User: The target is the DUF2283 domain-containing protein from an Actinomycetes bacterium.

Target sequence: MSTFTLEPELGVAYFKFSESKIDRTVELNPDLNIDLDADGKPVGIEFLRSSPTVPFDRLRDEFAFKLSELDLIRRVLPTI

Starting antibody Fv, each chain numbered sequentially: VH: EVQLVESGGGLVKPGGSLKLSCAASGFNFYKSVMSWVRQTPEKRLEWVAMIAINIDRTYYPDSVKGRFTISRDNAKNTLYLQMSSLRSEDTAMYYCARYRYLIGFDYWGQGTLVTVSA VL: DIQMTQSPASQSASLGESVTITCLASQTIGNRLAWYQQKPGKSPQLLIYAANKLYDGVPSRFSGSGSGTKFSFKISSLQAEDFVSYYCQQYGSLYLTFGGGTKLEIK

Folding the sequences together gives this model.
Amino acid sequence: MSTFTLEPELGVAYFKFSESKIDRTVELNPDLNIDLDADGKPVGIEFLRSSPTVPFDRLRDEFAFKLSELDLIRRVLPTI
Amino acid sequence: EVQLVESGGGLVKPGGSLKLSCAASGFNFYKSVMSWVRQTPEKRLEWVAMIAINIDRTYYPDSVKGRFTISRDNAKNTLYLQMSSLRSEDTAMYYCARYRYLIGFDYWGQGTLVTVSA
Amino acid sequence: DIQMTQSPASQSASLGESVTITCLASQTIGNRLAWYQQKPGKSPQLLIYAANKLYDGVPSRFSGSGSGTKFSFKISSLQAEDFVSYYCQQYGSLYLTFGGGTKLEIK
């Protein structure tokens, strides 16, 4: 089940897509980290500022995000 | 390669002050939550300070609140801990650590020793 | 405010055996619990996060379980390098606290 958590006291937000353990983290840009499992599939995205730059085409094409996952990110983006 | 290197520890008398530094490299420091954790001579681990990505937000347990101040200089990739009104129970190894939200302290320095003794 | 009670404080075991360490939280923390290993003269190192997920590079003989208030940490098939100290730590609140630690000694 996908979950979104916001921790304003620390200045971070996290969208979790999978319960898999994190194998590695990729800094996509200064606003985002992507956590990947051992198969290279997304576990979650860490948002590191408000109004982050989100390269949706790269998430789909380079990190195998599903269209449903991208839509969820779009829906939460205004709250960040 | 992530590195956290603490310095500034030493011997100080009760009531004294000391400022610790932590030089960070190998990660995006200005986008990281940073913390100080200490280990007493009895080997107990105690969290003592946390600083958010936004540097105007800091957090402390009651045991050090009002006496310790965490700060950062993002241009120098350096974390600080200003300690004042030091007590014998503040004697500990002080570690600089990176806090990863929902994961914990994923990188630690090697520590700097603070001894508070008359 | 959230107190962590870790037991036992020390444990003896032989190579190849399994050991279990427990931590009790004074109130629910969900799955927001980490386990650390500390070798003599070194800083702690993260082993397990979210109660049961292995951190990068950690051997599979380490495992964690539990949720809410009761958590367990297990080492299967003990190796010589495992006879060191272990700590749990809650991050269910911003005011982080550690368990008292467990020293694992070779029998």

Reply: None of these binders has been made or tested, so all structures and binding effects are predictions.

User: How does the first candidate, heavy R100F with light D56H, fare?

Reply: It scores below the start. Heavy Arg100, in CDR-H3, forms salt bridges with target Asp35 and Glu46 and a hydrogen bond to Thr25, which phenylalanine cannot do. That loss may outweigh removing light Asp56's like charge near target Asp23, but the candidate has no reliable pose.

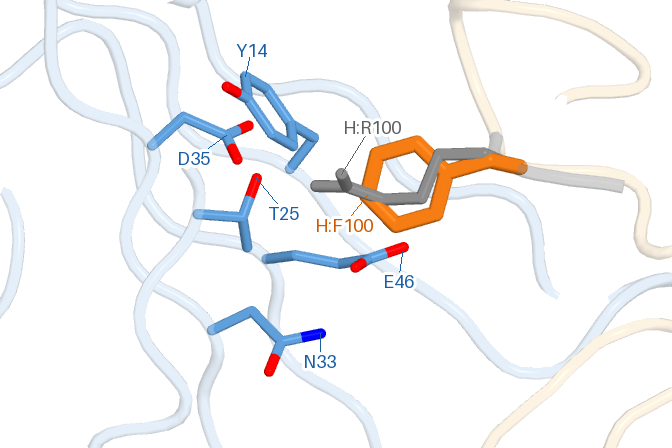
Heavy R100F overlaid on the earlier pose near target Asp35 and Glu46, with the old side chain gray, the new orange and target residues blue. Here and below, any dashes link polar atoms that lie close in one sampled model; a bond that most other predictions lack is treated as absent in the text.

User: What about heavy Y59R with light Y49V/L54E?

Reply: This also scores below the start. Heavy Tyr59 and light Tyr49 lie against target Glu9 and Ile22 respectively and hydrogen-bond to their backbones, while light Leu54 only grazes target Lys21. Losing the tyrosines may be the cost, though the new contacts are uncertain.

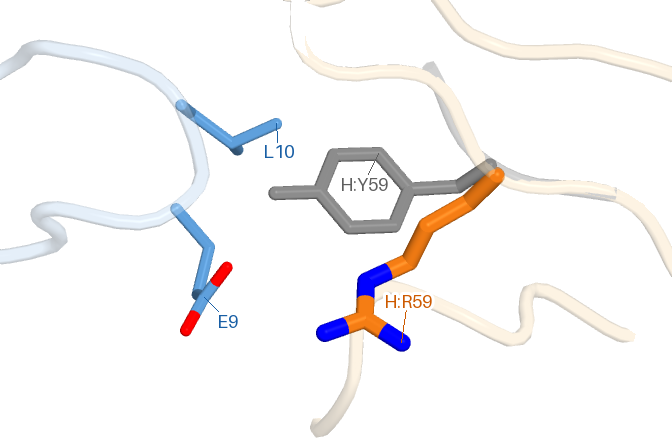
Heavy Y59R on the earlier pose, beside target Glu9 and Leu10.

User: And heavy Y101L with light L54A?

Reply: It scores above the start and becomes the best design so far. Heavy Leu101 keeps the tyrosine's contacts with target Glu7 and Val12 and trades Tyr14 for Ala13, while heavy Leu102 gains target Thr5. A smaller hydrophobic residue may fit these strands better, but light Ala54, still brushing target Lys21, could contribute.

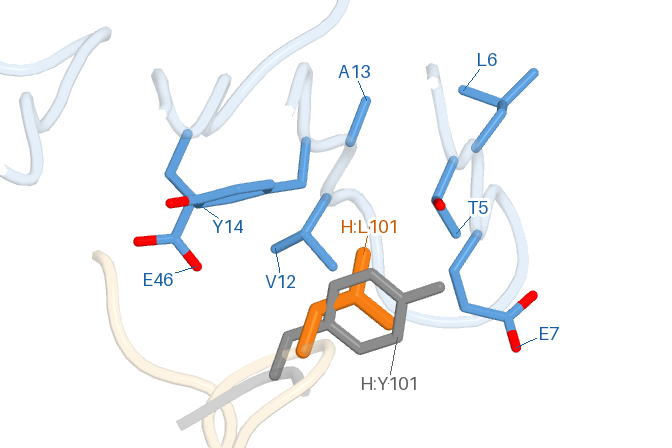
Heavy Y101L among target Glu7, Val12, Ala13 and Tyr14.

User: What does heavy N28S/K31R/L102P do on top of that?

Reply: It scores far above the best design so far, and all three mutations carry forward. In CDR-H1, heavy Lys31 touches target Pro30 and Leu48 and pairs with Asp31. Arginine keeps target Leu48, pairs with Glu27, and hydrogen-bonds to Asn33 and the backbones of Asn29 and Leu32, a network suited to its broad guanidinium group. Heavy Ser28 retains the hydrogen bond to target Glu27, and heavy Pro102 keeps target Tyr14 while exchanging Thr5 for Ile22. No single mutation's share is isolated.

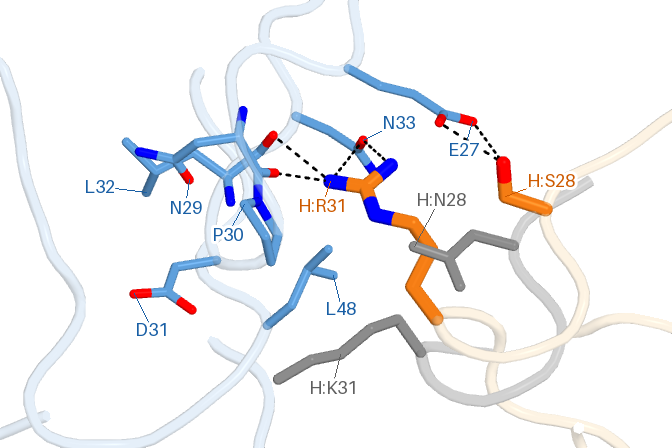
Heavy N28S/K31R with target Glu27, Asn29, Leu32 and Asn33.

User: Next is heavy N54Y with light A54L.

Reply: That scores far below the best design so far. Heavy Asn54, in CDR-H2, has no stable contact, whereas tyrosine packs against target Glu7 with a backbone hydrogen bond, in a different pose. Light Leu54 loses alanine's faint touch on target Lys21. The new contact may come at the expense of a better arrangement.

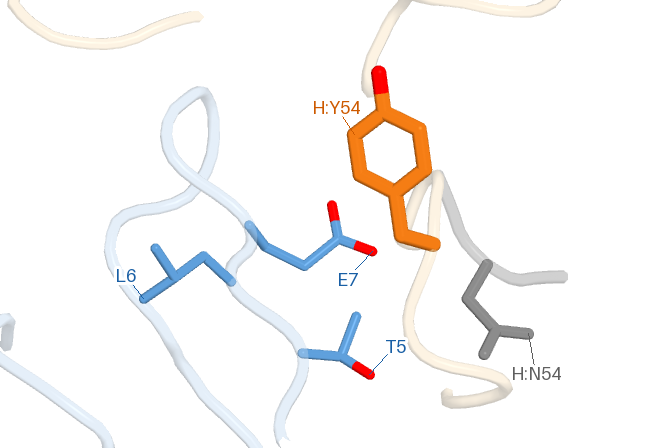
Heavy N54Y near target Glu7, with the old binder laid onto the new pose.

User: How about heavy S28N/R31K/P102F?

Reply: It scores far below the best design so far. Heavy Asn28 still bonds to target Glu27, and heavy Phe102 keeps target Tyr14 while swapping Ile22 for Lys16. Heavy Lys31 merely rests on target Pro30 and Leu48, so losing arginine's polar network is a likely cause.

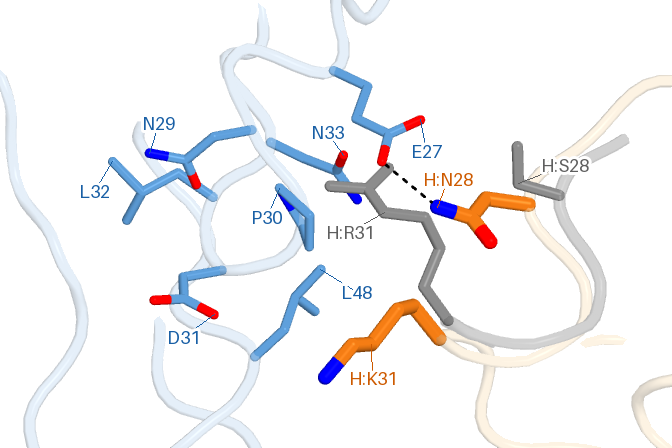
Heavy S28N/R31K with target Glu27, Pro30 and Leu48.

User: And heavy S28D/R31K/Y99R?

Reply: This too scores far below the best design so far, with no dependable pose. It gives up heavy Arg31 and the ring of heavy Tyr99 that touches target Leu10. Heavy Asp28 may also repel target Glu27, serine's hydrogen-bond partner.

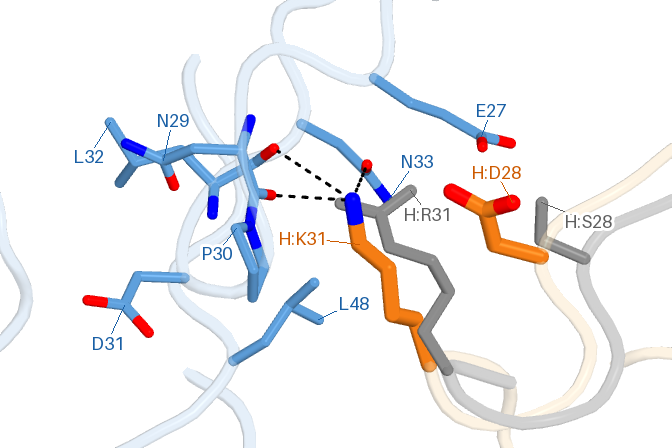
Heavy S28D/R31K with target Glu27, Asp31 and Asn33.

User: What happens with heavy Y99E and light Y49Q/L94W?

Reply: The candidate scores far below the best design so far. Heavy Tyr99 and light Leu94 both touch target Leu10, and light Tyr49 bonds to the backbone of target Ile22. Charge and extra bulk around that leucine may fit poorly, but no trustworthy pose confirms it.

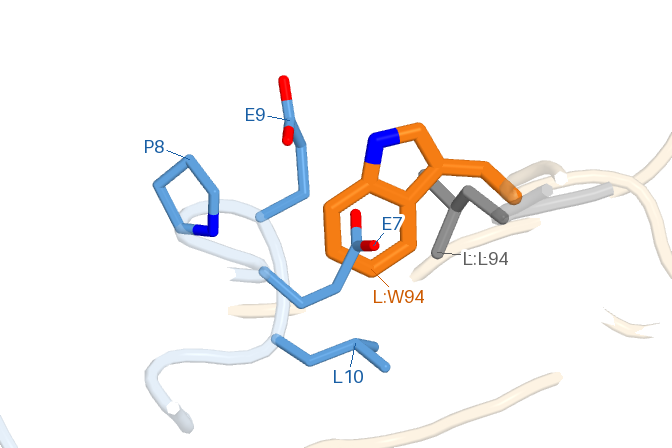
Light L94W on the earlier pose, near target Glu9 and Leu10.

User: What of heavy N54Y with light I29V?

Reply: The pair scores far below the best design so far. Light position 29 has no lasting contact with either side chain. Heavy Tyr54 again meets target Glu7 in a changed pose, making it the likelier cause.

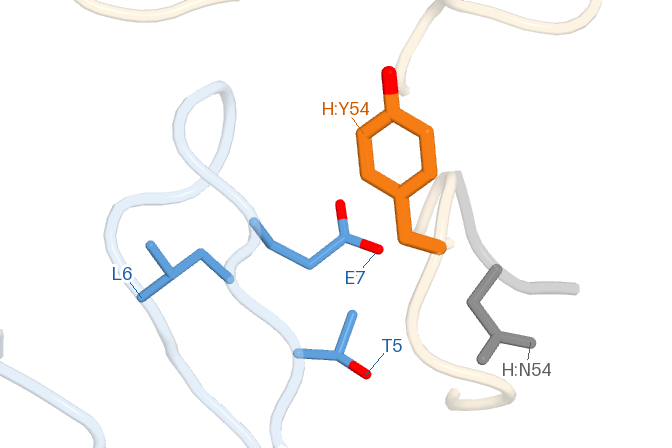
Heavy N54Y near target Thr5 and Glu7, with the old binder laid onto the new pose.

User: And heavy A52T/I103V with light K53N?

Reply: It scores about level with the best design so far and is not kept. Heavy Thr52 touches target Leu10 as alanine does. The shorter heavy Val103 hardly reaches target Ile22, and light Asn53 replaces a salt bridge to target Glu19 with a hydrogen bond to its backbone. Light Tyr49 gains packing against target Ile22, perhaps compensating.

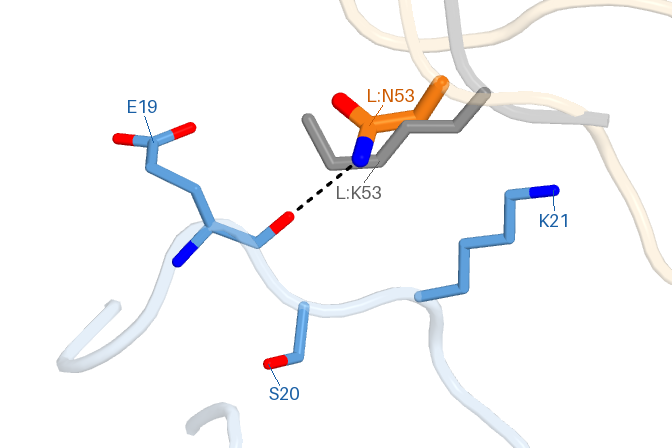
Light K53N with target Glu19, Ser20 and Lys21.

User: What does light L94G do alone?

Reply: It scores above the best design so far and carries forward. Leucine at this CDR-L3 position contacts target Glu9 and Leu10, while glycine makes no stable contact. Heavy Met50 and Arg57 take over from heavy Tyr59 and Tyr99 against target Leu10, and heavy Ile53 gains target Arg49. Removing the side chain apparently lets this target loop settle differently against CDR-H2.

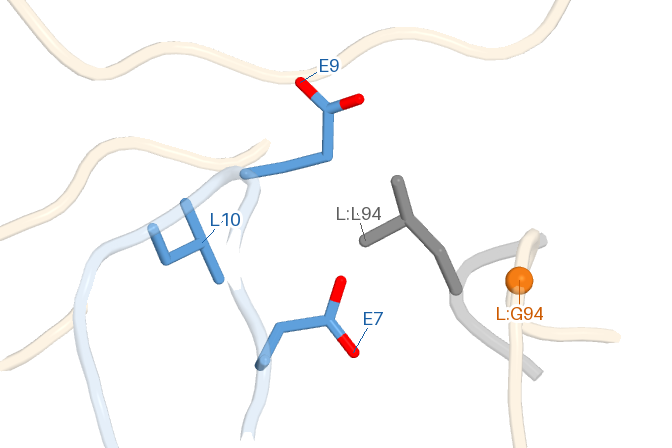
Light L94G with target Glu7, Glu9 and Leu10.

User: Then heavy N54Y/F105L with light G94L?

Reply: This scores far below the new best design so far. The pose changes, with heavy Tyr54 on target Glu7 and light Leu94 on target Leu10 and Val12. Heavy position 105 stays out of steady contact. The added contacts seemingly do not make up for the rearrangement.

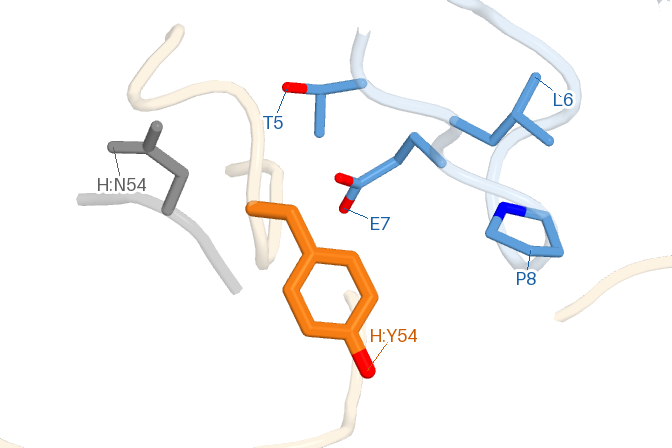
Heavy N54Y near target Glu7 and Pro8, with the old binder laid onto the new pose.

User: And heavy N54Y/D106E with light G94L?

Reply: It scores below the best design so far. Here heavy Tyr54 touches target Arg49 and bonds to the Ser50 backbone, so a changed pose cannot explain every N54Y result. Heavy position 106 makes no stable contact. Light Leu94 returns to target Glu9 and Leu10, and heavy Arg57 loses that leucine, plausibly undoing glycine's gain.

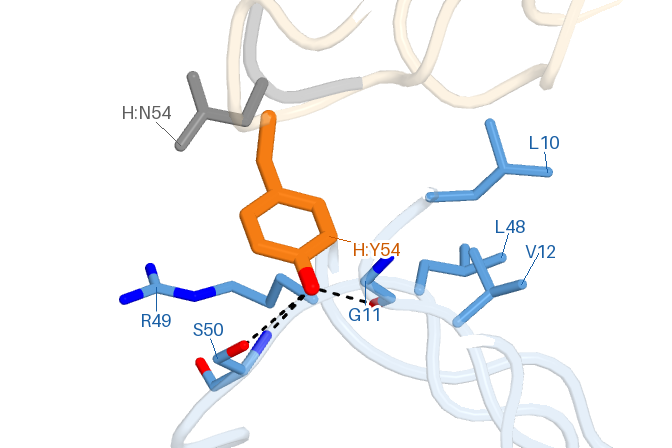
Heavy N54Y with target Leu48, Arg49 and Ser50.

User: How does heavy R57D fare?

Reply: On its own it scores far below the best design so far. Arginine bonds to the backbone of target Pro8 and lies along Leu10. The short aspartate loses both and just brushes target Glu9, whose like charge may repel it.

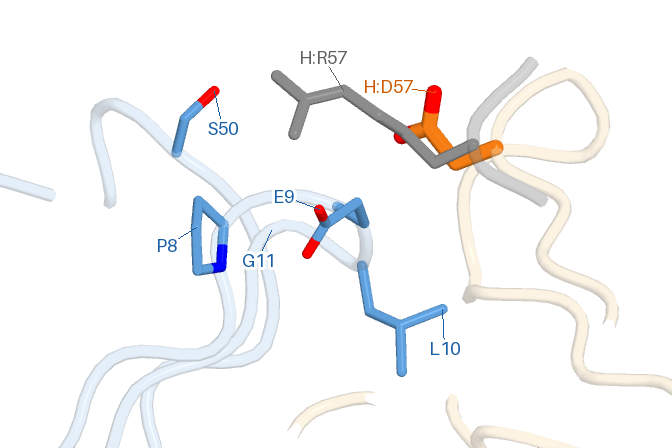
Heavy R57D with target Pro8, Glu9 and Leu10.

User: What about light R32E/K53R?

Reply: That candidate scores far below the best design so far. Light Glu32 turns a faint contact with target Thr5 into a hydrogen bond, and light Arg53 keeps the salt bridge to target Glu19 but loses Ser20. Heavy Pro102 leaves target Ile22. These modest changes do not explain so large a drop.

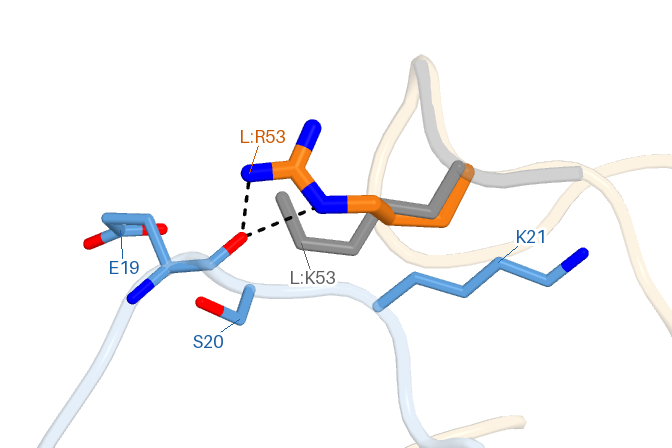
Light K53R with target Glu19, Ser20 and Lys21.

User: And heavy R31L/R57P with light K53Q?

Reply: Together they score far below the best design so far. Heavy Leu31 touches only target Pro30, heavy Pro57 loses target Pro8 and Leu10, and light Gln53 retains only the bond to target Glu19's backbone. Removing three positive side chains from beside acidic patches probably hurts.

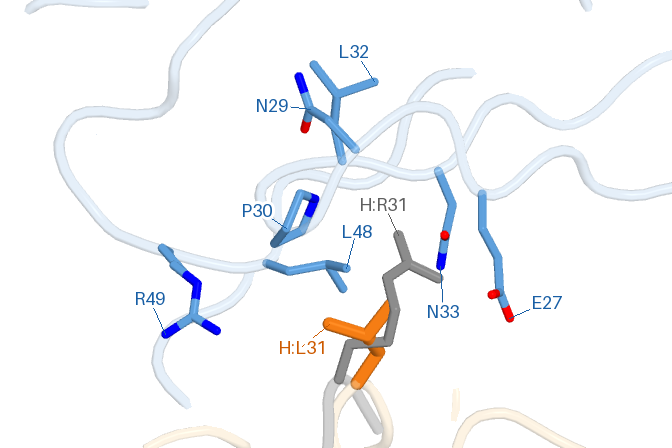
Heavy R31L with target Glu27, Pro30 and Asn33.

User: What does heavy R57K give?

Reply: It scores about even with the best design so far, so arginine stays. Lysine keeps the packing against target Leu10 without the bond to Pro8. Compared with aspartate, this suggests that length and positive charge matter more than that hydrogen bond.

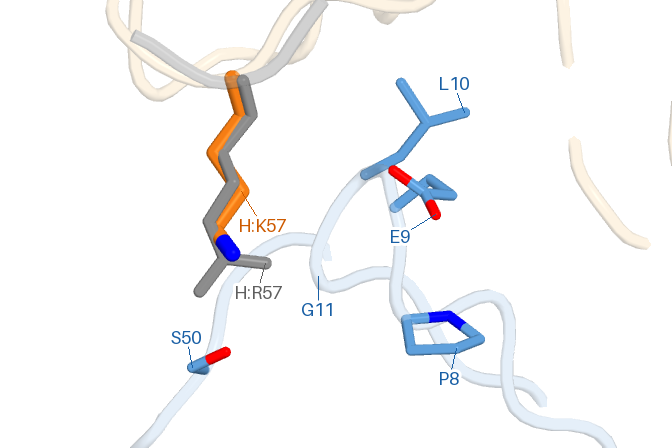
Heavy R57K with target Pro8, Glu9 and Leu10.

User: And heavy L101P?

Reply: It scores below the best design so far. Leucine covers target Thr5, Val12, Ala13 and Tyr14, and its backbone bonds to Glu46. Proline touches target Val12, Tyr14 and Glu46 but has no amide hydrogen to donate. The lost bond and packing seem to outweigh new polar contacts elsewhere with target Glu7 and Glu19.

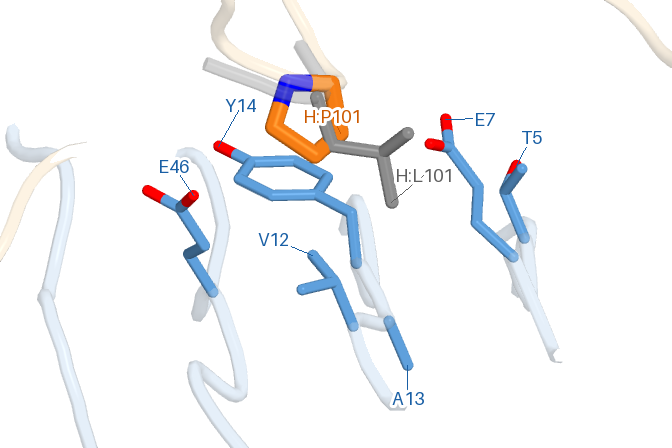
Heavy L101P with target Val12, Tyr14 and Glu46.

User: Which design is best overall?

Reply: The one with heavy N28S/K31R/Y101L/L102P and light L54A/L94G. It scores far above the start, and its interface is predicted with confidence.

Final sequence: VH: EVQLVESGGGLVKPGGSLKLSCAASGFSFYRSVMSWVRQTPEKRLEWVAMIAINIDRTYYPDSVKGRFTISRDNAKNTLYLQMSSLRSEDTAMYYCARYRLPIGFDYWGQGTLVTVSA VL: DIQMTQSPASQSASLGESVTITCLASQTIGNRLAWYQQKPGKSPQLLIYAANKAYDGVPSRFSGSGSGTKFSFKISSLQAEDFVSYYCQQYGSGYLTFGGGTKLEIK

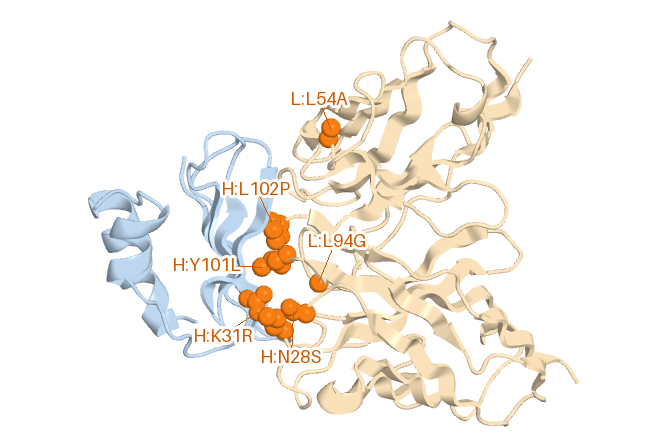
The final complex, with the target pale blue, the binder pale orange and side chains that differ from the start as orange spheres.

User: What does this target want from a binder?

Reply: The predictions favor long, positive side chains at its acidic patches: heavy Arg31 at target Glu27 and the nearby backbone, heavy Arg100 at target Asp35 and Glu46, and arginine or lysine at heavy 57 beside the target's Glu9 loop. Light Lys53 pairs with target Glu19, although asparagine is tolerated in one combination.

They also favor compact hydrophobic packing. Heavy Leu101, Pro102 and Ile103 cover target Val12, Tyr14 and Ile22, helped by light framework Tyr49. Heavy Met50 and Ala52 meet target Leu10, with glycine at light 94 leaving room.

The clearest things to avoid are aspartate at heavy 57 and proline at heavy 101. Candidates with tyrosine at heavy 54, or that give up heavy Arg31 or Arg100, also score below their parents, though always alongside other mutations.